The target is the catalytic core domain of an N-acyl amino acid synthase, FeeM, from Chromatiaceae, or possibly one domain of that protein. Enzymes of this kind join a fatty acyl group to an amino acid. The binder is a small protein of three helices. No binding has been measured for anything described here: the structures and the effects of every mutation are computed predictions.

Target sequence: MTLQNPAAALDRLPAAACVAPPWSDTQGSLCEIRVNRGRTELVLELGSEGIEQRRIRDGISDLRQHVYSRKFPDVNTVRNDPYDAQSCVIFSRSPEGRVCATARIAFDGALGVPEAGLVDRLVDGYRRDGIPFAELGRFMIDDEGRGLLNAFYRAYFELGASWGIQLYLMFVPDNKVTLYKRLMDAQVATTFPDLTFGGNHPYVCMEWWLDRTRPRFFSWSGASQPDDTSAVRVRREDER

Starting binder sequence: KEYTEEEIDALSEEFHAKLNPIFDELDAKLKATGDEEKEDEAYEAFWDAWQELIDDFVEKYGYTNVEAVINFV

Predicted complex (target, then binder):
Amino acid sequence: MTLQNPAAALDRLPAAACVAPPWSDTQGSLCEIRVNRGRTELVLELGSEGIEQRRIRDGISDLRQHVYSRKFPDVNTVRNDPYDAQSCVIFSRSPEGRVCATARIAFDGALGVPEAGLVDRLVDGYRRDGIPFAELGRFMIDDEGRGLLNAFYRAYFELGASWGIQLYLMFVPDNKVTLYKRLMDAQVATTFPDLTFGGNHPYVCMEWWLDRTRPRFFSWSGASQPDDTSAVRVRREDER
Amino acid sequence: KEYTEEEIDALSEEFHAKLNPIFDELDAKLKATGDEEKEDEAYEAFWDAWQELIDDFVEKYGYTNVEAVINFV
Repeated sequence: MTLQNPAAALDRLPAAACVAPPWSDTQGSLCEIRVNRGRTELVLELGSEGIEQRRIRDGISDLRQHVYSRKFPDVNTVRNDPYDAQSCVIFSRSPEGRVCATARIAFDGALGVPEAGLVDRLVDGYRRDGIPFAELGRFMIDDEGRGLLNAFYRAYFELGASWGIQLYLMFVPDNKVTLYKRLMDAQVATTFPDLTFGGNHPYVCMEWWLDRTRPRFFSWSGASQPDDTSAVRVRREDER
Repeated sequence: KEYTEEEIDALSEEFHAKLNPIFDELDAKLKATGDEEKEDEAYEAFWDAWQELIDDFVEKYGYTNVEAVINFV
């Protein structure tokens, strides 16, 4: 199980969002970030996968493999990540149609979130208290996807808000903690002093409570606040 | 040009050390104003400074290395 950087709260969610967990419709879903004349659009694809969705998932696997081959030359592929089936995978494509950026919102489904084993006390508490949460990770942008960082954080926030998620878990090296605190008021929940993956900075688990998200985040990301109209479009397979 | 993992870590520390003053400037401007138009100007300056820092790093070190340096979650 690979630690990957999840990114990380809300103004009050609607009561309906707190009652219905999002995973029945959204597990194994894809969300495309489309940029059109400088504006970003989020398109959530629901339903059974067709040929186009399989081609997109192959492109996501190609990007993941390319990035991991650079970082872990002896390790080949994440082409069949079991957590994807209980996640929404976010992606963007170049004008030529190649997947150039991706990220993942992993729900607390049958497998739990990917790093649940590191933080089982925290996760047990969230489940006991009925807190809807997910884990962010698998964030990768290649050269053609540069400039999309803020759009992916917009997607994290707007998708999470629309599903009634209150909390994102993020597993990050400790030298990035100040960034997440200052940008979105994320906070350290626990530390792993021995977990460095060969680097110089131990990892920590950070909590991003979406209702604590700072105004600077919304200004930077372009995300709609929960009391605004969301721009997330939903496309179902049977509506094609 | 390929950088080692230690070099990427060092560049990441440099990047965040340069990013912190950009946040400090935003904080100072927001603290000094009660005017909505001046708040919008402060946020736009913050965006521009952050993007300029990223662009400078990409120019110096190449996108692939900067992706690893500022890579998020």

The site on the target mixes two kinds of surface. One is greasy and aromatic: L148, L149, Y153, L179, L183, F217 and F218, with F139, M140 and I141 on a nearby loop. The other is strongly positive: R70, K71, R146, R154, K176, R182, R214 and R216. A few polar loop residues, such as N200 and H201, lie at the edge, and D142 and D143 add a small negative patch.

The starting binder meets this surface with matching chemistry. In helix 1, binder F23 lies against target L179, L183 and the arginines beside them, while binder D24 and D27 pair with target arginines. Helix 2 brings Y43, W47 and W50. Helix 3 brings E67, which forms a salt bridge with target R70, and F72, which sits among target F139, L149, Y153, L179 and Y180. This design is the first reference.

The first variant is F23->Y, in the middle of helix 1. It brings a large predicted loss, and the reference stays. In the reference, F23 packs against target L179, R182, L183 and R216. With tyrosine, the model finds no placement it can trust, so the new contacts cannot be read. Tyrosine keeps the ring but adds a polar hydroxyl, which probably suits this largely greasy pocket less well.

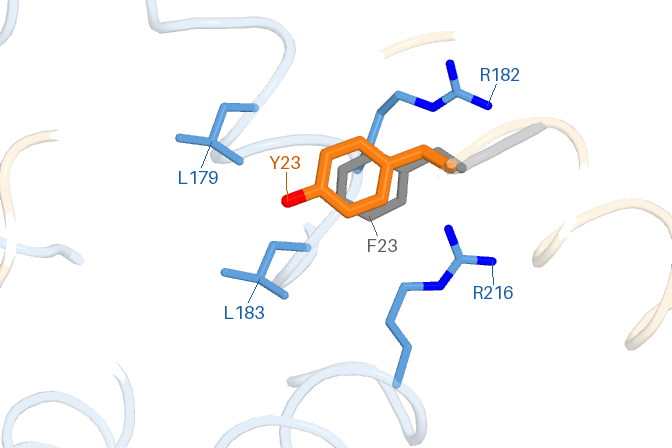
Close-up of F23->Y laid onto the earlier design's pose, with the old side chain gray, the new one orange, and target residues L179, R182, L183 and R216 blue. Throughout, dashed lines are the polar contacts of just the one model drawn; the description keeps to bonds found in a majority of the models.

The next variant is F23->Y + D27->E + F46->I + E67->Y, spread over all three helices. Predicted affinity falls far below the reference, which is kept. Before the change, D27 holds salt bridges with target R182 and R216, E67 holds one with target R70, and F46 only grazes target W220. No reliable pose emerges for the variant. E67->Y removes a negative charge facing an arginine, a likely cost, but the four mutations arrive together and their shares cannot be separated.

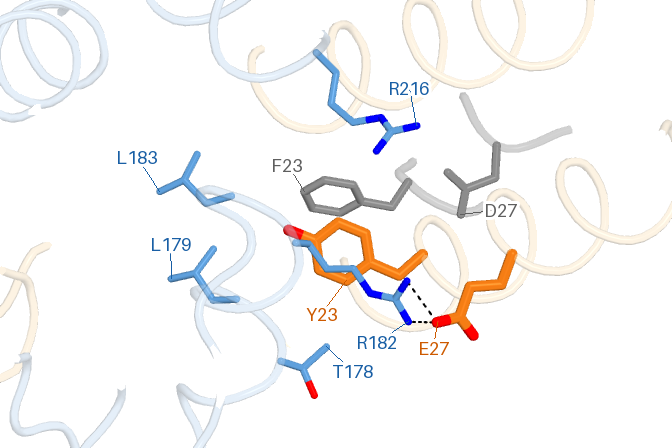
Close-up of F23->Y and D27->E, with target residues T178, L179, R182, L183 and R216.

Now D27->E stands alone, one helical turn beyond F23. This mutation is predicted to diminish binding, a plain loss rather than a large one, and the reference is unchanged. Aspartate at 27 bridges target R182 and R216. Glutamate carries the same charge on a longer side chain, yet the model gives no dependable pose for it. Charge alone therefore seems not to be enough here; the shorter side chain may fit better between the arginines.

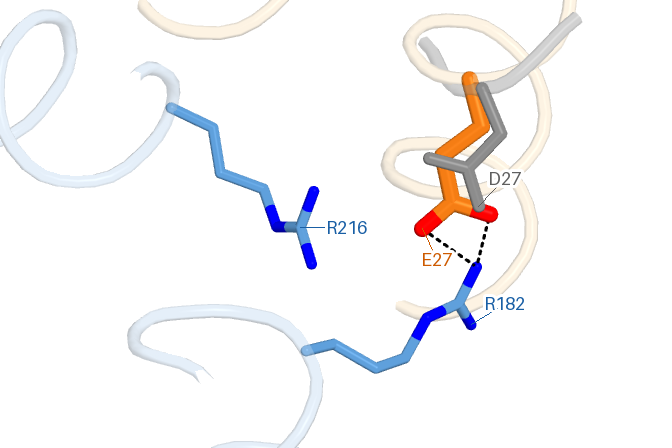
Close-up of D27->E, with target residues R182 and R216.

Helix 1 takes all the mutations of the next variant: E6->K + E13->K + F23->Y + L26->T. The result is a large predicted loss, and the reference remains as it was. In the reference, E6 makes only a marginal contact with target N200, E13 makes no steady contact, and L26 packs on target R216 next to the F23 pocket. The variant's pose is too uncertain to interpret. Two added positive charges face a largely positive site, and that may hurt, but F23->Y is also present and already does badly alone.

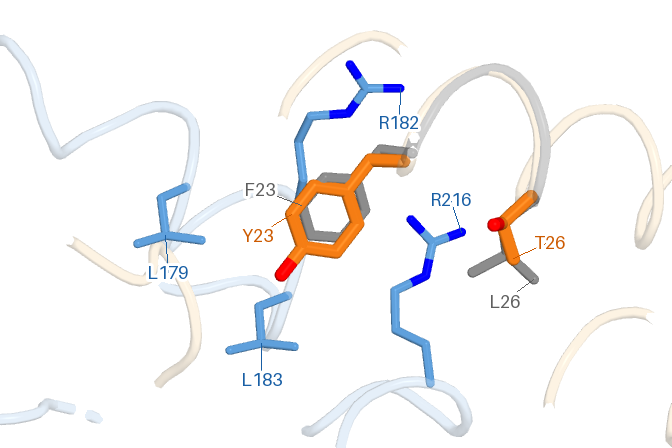
Close-up of F23->Y and L26->T laid onto the earlier design's pose, with target residues L179, R182, L183 and R216.

The next variant is S12->D + N65->T, one mutation near the start of helix 1 and one at the start of helix 3. Together they are predicted to boost binding, so this variant becomes the reference. S12 has a hydrogen bond to target N175; D12 keeps it and adds a salt bridge with target K176. A negative side chain beside a lysine is a sensible source of the gain. Residue 65 touches nothing steadily before or after, and although the backbone of F72 gains a hydrogen bond to target Y153, the pair is never split, so T65 may contribute too.

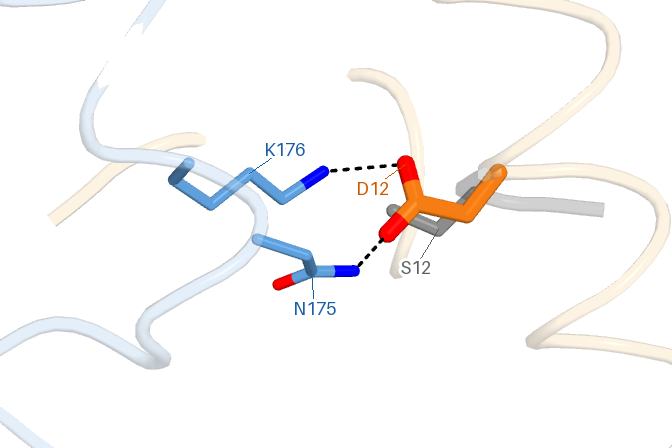
Close-up of S12->D, with target residues N175 and K176.

On this new reference comes L26->A + D27->R + E67->M + F72->I. Predicted affinity drops steeply, and the reference holds. A26 and R27 have no steady target contact, whereas L26 had packed on target R216 and D27 had bridged target R182 and R216. M67 trades the salt bridge with target R70 for packing on target I141. I72 still meets target F139, L149 and Y153, but F72's contacts with K176, L179 and Y180 go. The binder also shifts, and N20 loses its hydrogen bonds to target R182. Putting an arginine among arginines probably causes repulsion, though the loss belongs to the whole set.

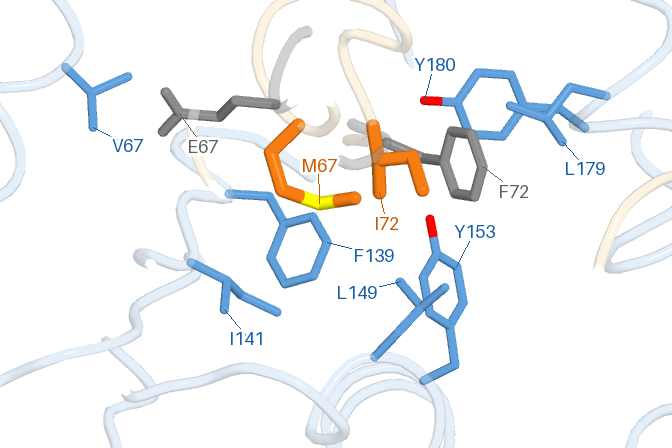
Close-up of F72->I and E67->M, with target residues V67, F139, I141, L149, Y153, L179 and Y180.

D27->E returns as a single mutation, now beside D12 and T65. It gives a large predicted loss, heavier than on the starting design, and the reference stands. D27 still pairs with target R182 and R216 before the change, and the glutamate version again has no trustworthy pose. The same inference serves: at this position the extra length appears to matter even though the charge is kept.

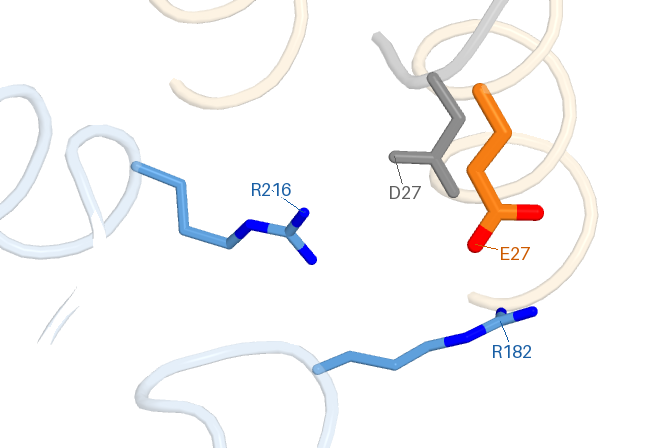
Close-up of D27->E in the background carrying D12 and T65, with target residues R182 and R216.

The next variant is E2->K + I70->F, pairing the loop before helix 1 with helix 3. It is predicted to bind far less well, and it is not carried forward. Residue 2 has no steady target contact in either form. I70 lightly touches target L149, and F70 lightly touches target K176 instead. The clearer changes are next door: N71 loses its packing on target F139 and its side-chain hydrogen bond to the backbone of I141, and F72 loses its backbone hydrogen bond to Y153. The larger ring may disturb these neighbors, but K2 is not ruled out as a cause.

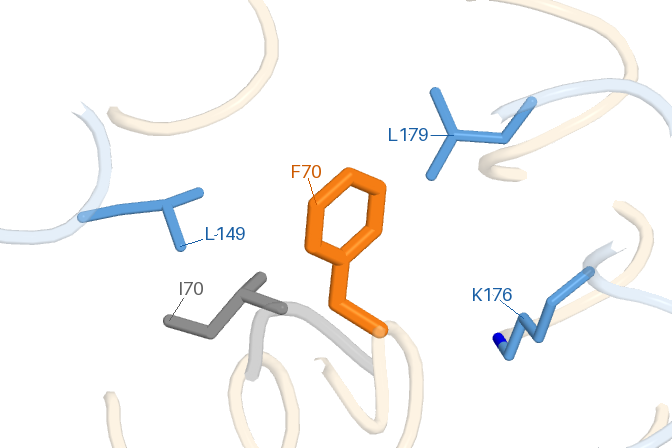
Close-up of I70->F, with target residues L149, K176 and L179.

V69->I follows, alone, in helix 3. Predicted affinity rises, and I69 joins the reference. The backbone of residue 69 has a hydrogen bond to target K176 both before and after, so the local contact does not explain the gain. Elsewhere the picture is mixed: E5 now packs on target N200, F46 on L183 and W47 on N150, while N20 loses a hydrogen bond to R182, and F23 and L26 lose packing on R216. Isoleucine is slightly larger and just as greasy, but why it helps remains open.

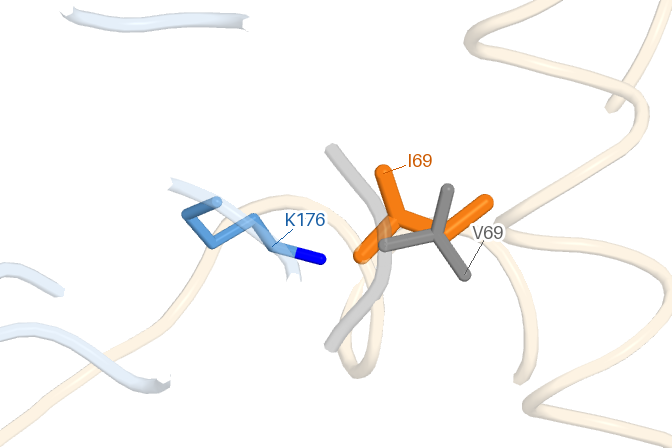
Close-up of V69->I, with target residue K176.

Y63->K + E67->Q changes the loop before helix 3 and the helix itself. The outcome is a large predicted loss; the reference does not move. Y63 packs on target I141, D142, D143 and R146 and has a side-chain hydrogen bond to the backbone of I141 and D142. K63 gives that up for a salt bridge with target E144. Q67 loses the salt bridge with target R70 but gains packing and hydrogen bonds at I141 and D142. The binder shifts, and E5, F46 and W47 lose contacts. New polar contacts evidently do not make up for the loss, perhaps because a neutral glutamine cannot replace the charge facing R70.

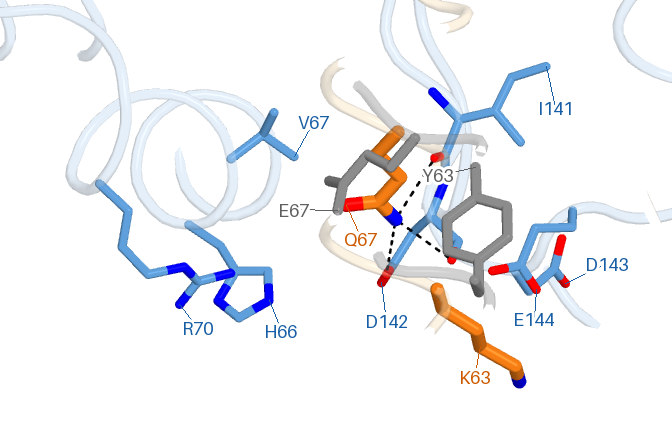
Close-up of E67->Q and Y63->K, with target residues H66, V67, R70, I141, D142, D143 and E144.

Helix 2 is the subject of F46->L + I54->M. This pair is predicted to weaken binding greatly, so F46 and I54 stay. F46 packs on target L183 and F217, and I54 on target L149; neither replacement keeps a steady contact. The pose moves, and D9 loses its hydrogen bond to target H201. Leucine is greasy but lacks phenylalanine's flat ring, which may matter beside F217. How much of the damage comes from M54 is unknown.

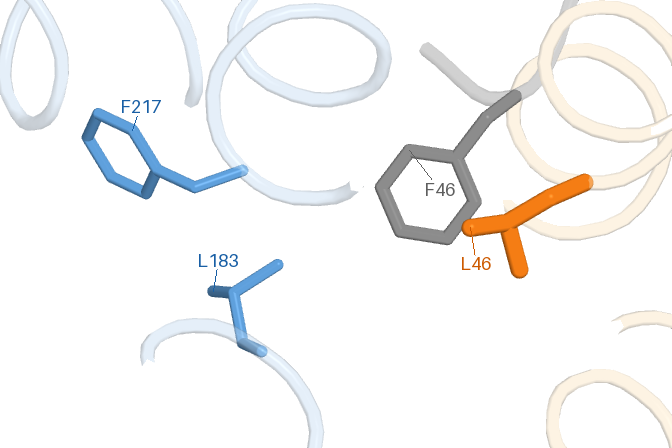
Close-up of F46->L, with target residues L183 and F217.

E5->D sits at the start of helix 1. It costs a great deal of predicted affinity, and E5 is retained. E5 packs on target N200, but D5 scarcely reaches it. The charge is the same and the side chain shorter, so reach is the likely issue. Contacts farther away change as well: F46 loses L183, W47 loses Y153 and W50 loses L149, while F23 and L26 regain packing on R216.

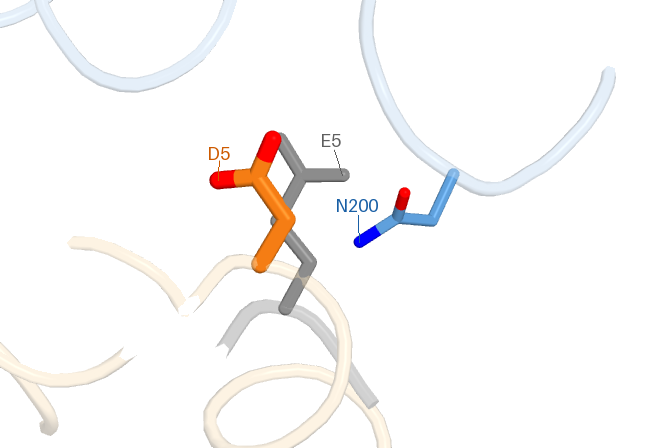
Close-up of E5->D, with target residue N200.

The same position changes differently in E5->Y + I69->E. Again there is a large predicted loss and no new reference. Y5 is well occupied, packing on target K71, P73, G198 and G199, with a side-chain hydrogen bond to the backbone of K71. E69, however, loses the backbone hydrogen bond to target K176. The pose shifts, and D9, D12 and F46 lose contacts with H201, N175 and L183. A charged side chain may suit position 69 poorly, since the greasy valine and isoleucine both do better there, but Y5 shares the responsibility.

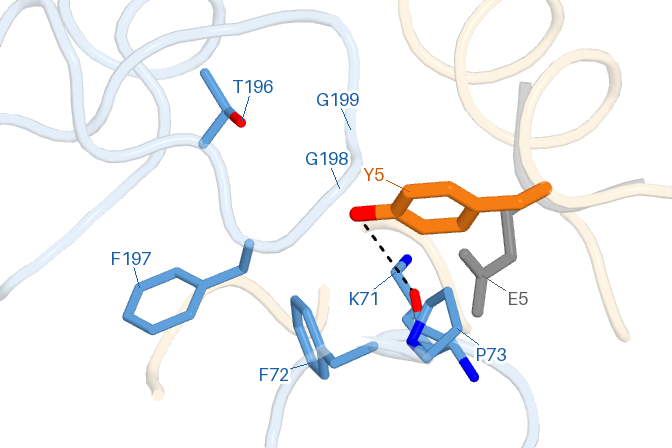
Close-up of E5->Y with the old binder laid onto the new pose, and target residues K71, F72, P73, T196, F197, G198 and G199.

D24->Y + F72->Y joins helix 1 to the end of helix 3. The prediction is a large loss, and both original residues remain. D24 forms a salt bridge with target R182. F72 packs on target F139 and V172, and its backbone pairs with that of F139. The variant has no pose worth reading. Losing a negative charge opposite R182 is a plausible cost, but the effect of Y72 cannot be told apart from it.

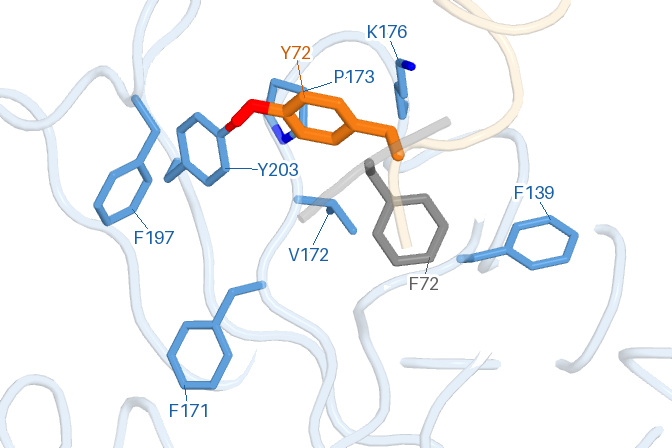
Close-up of F72->Y, with target residues F139, F171, V172, P173, K176, F197 and Y203.

F23->Y + Y43->F moves a hydroxyl from one ring to another, across helices 1 and 2. Predicted affinity falls sharply, and the reference is kept. F23 had packed on target L179, R182 and L183; Y23 packs only on K176. Y43 had a hydrogen bond to target R214 and packed on R216 and F217; F43 packs on R182, L183 and R216. The binder sits in a different pose. The result agrees with a preference for a plain greasy ring at 23, while the cost of F43 alone is not known.

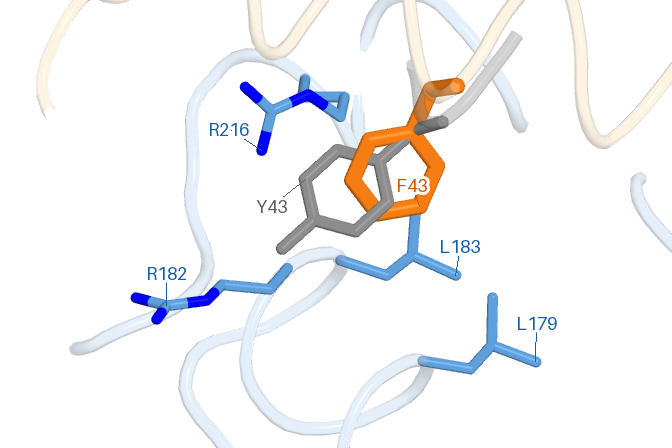
Close-up of Y43->F with the old binder laid onto the new pose, and target residues L179, R182, L183 and R216.

H16->F lies between D12 and F23 on helix 1. It produces a large predicted loss, leaving H16 in place. H16 packs on target K176, and F16 packs on both K176 and L179, so the local contacts look no poorer. The losses lie elsewhere: E5 lets go of N200, D9 of H201 and F46 of L183. Perhaps the bulkier ring unsettles the helix, but the contacts do not settle the matter.

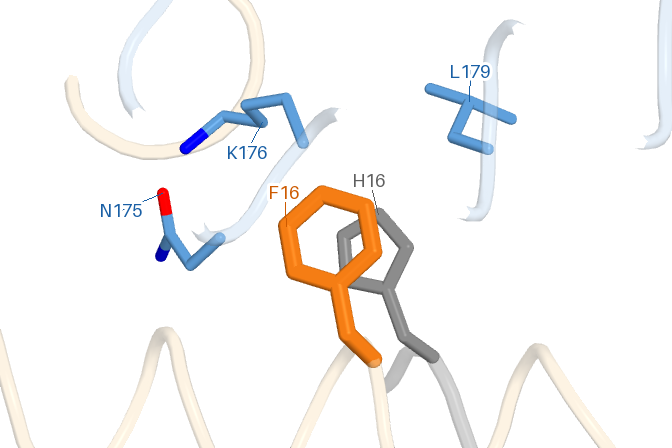
Close-up of H16->F, with target residues N175, K176 and L179.

I54->L + V66->L + I70->F + N71->Y changes helix 2 once and helix 3 three times. A predicted gain follows, and all four mutations enter the reference. L66 goes from no steady contact to packing on target L63, V67, M140, I141 and D142, with a backbone pairing to I141. F70 moves from F139 and I141 to V67, K71 and F72. Y71 packs on K71, and its backbone bonds to K176, replacing N71's contacts with V67, M140 and I141. L54 loses I54's contact with L149, and the pose shifts. Larger greasy side chains probably fill this surface better, but no single mutation can take the credit.

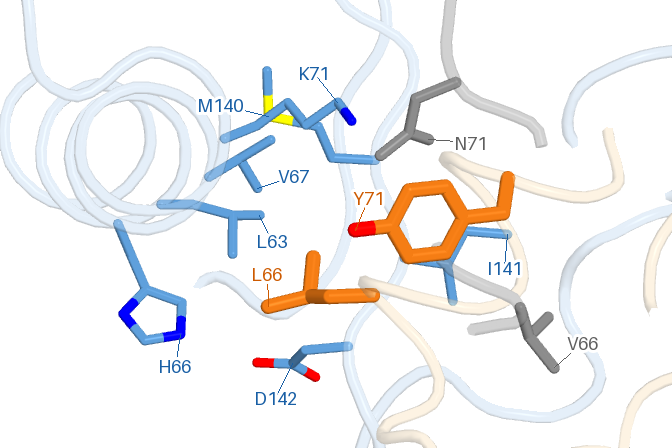
Close-up of N71->Y and V66->L with the old binder laid onto the new pose, and target residues L63, H66, V67, K71, M140, I141 and D142.

This last variant is the best overall, with a large predicted gain over the starting design and a confidently modelled interface.

Final binder sequence: KEYTEEEIDALDEEFHAKLNPIFDELDAKLKATGDEEKEDEAYEAFWDAWQELLDDFVEKYGYTTLEAIFYFV

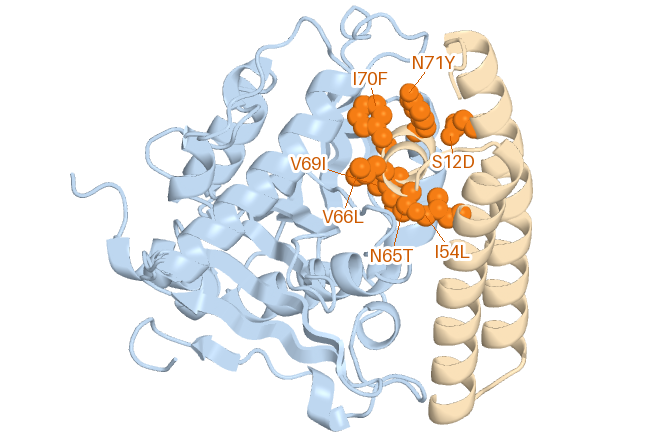
The whole final complex, with the target pale blue, the binder pale orange, and the side chains that differ from the start shown as orange spheres.

What does this target want from a binder? The predictions favor negative side chains facing its arginines and lysines. In the final model, binder D12 meets K176, D24 meets R182, D27 meets R182 and R214, E36 and D40 meet R216, E44 meets R154, and E67 meets R70. Length counts as well as charge: D27->E loses on two backgrounds, and E5->D loses at the N200 edge. Every replacement tried at E67 appears in a losing combination, so keeping glutamate there is prudent but not proven essential.

Between the charges, the predictions favor greasy and aromatic side chains. F23 is the clearest case, since tyrosine fails there alone and in every combination. F46, W47 and W50 cover target L149, Y153, L183 and F217, and both replacements of F46 occur in losing groups. At 16, histidine is favored over phenylalanine, a reminder that more contact at one position does not guarantee a better prediction.

Helix 3 rewards good filling of the surface around V67, K71 and I141. Isoleucine at 69 is favored over valine, while L66, F70 and Y71 succeed as a group that also includes L54. F70 does badly earlier, alongside K2 and on another background, so its value seems to depend on its surroundings. Y63 is less certain: its replacement loses only in a pair, and it is not among the final contacts.

The things to avoid are a hydroxyl at 23, a longer acid at 27, a shorter one at 5 and, more tentatively, positive charge facing the arginine cluster.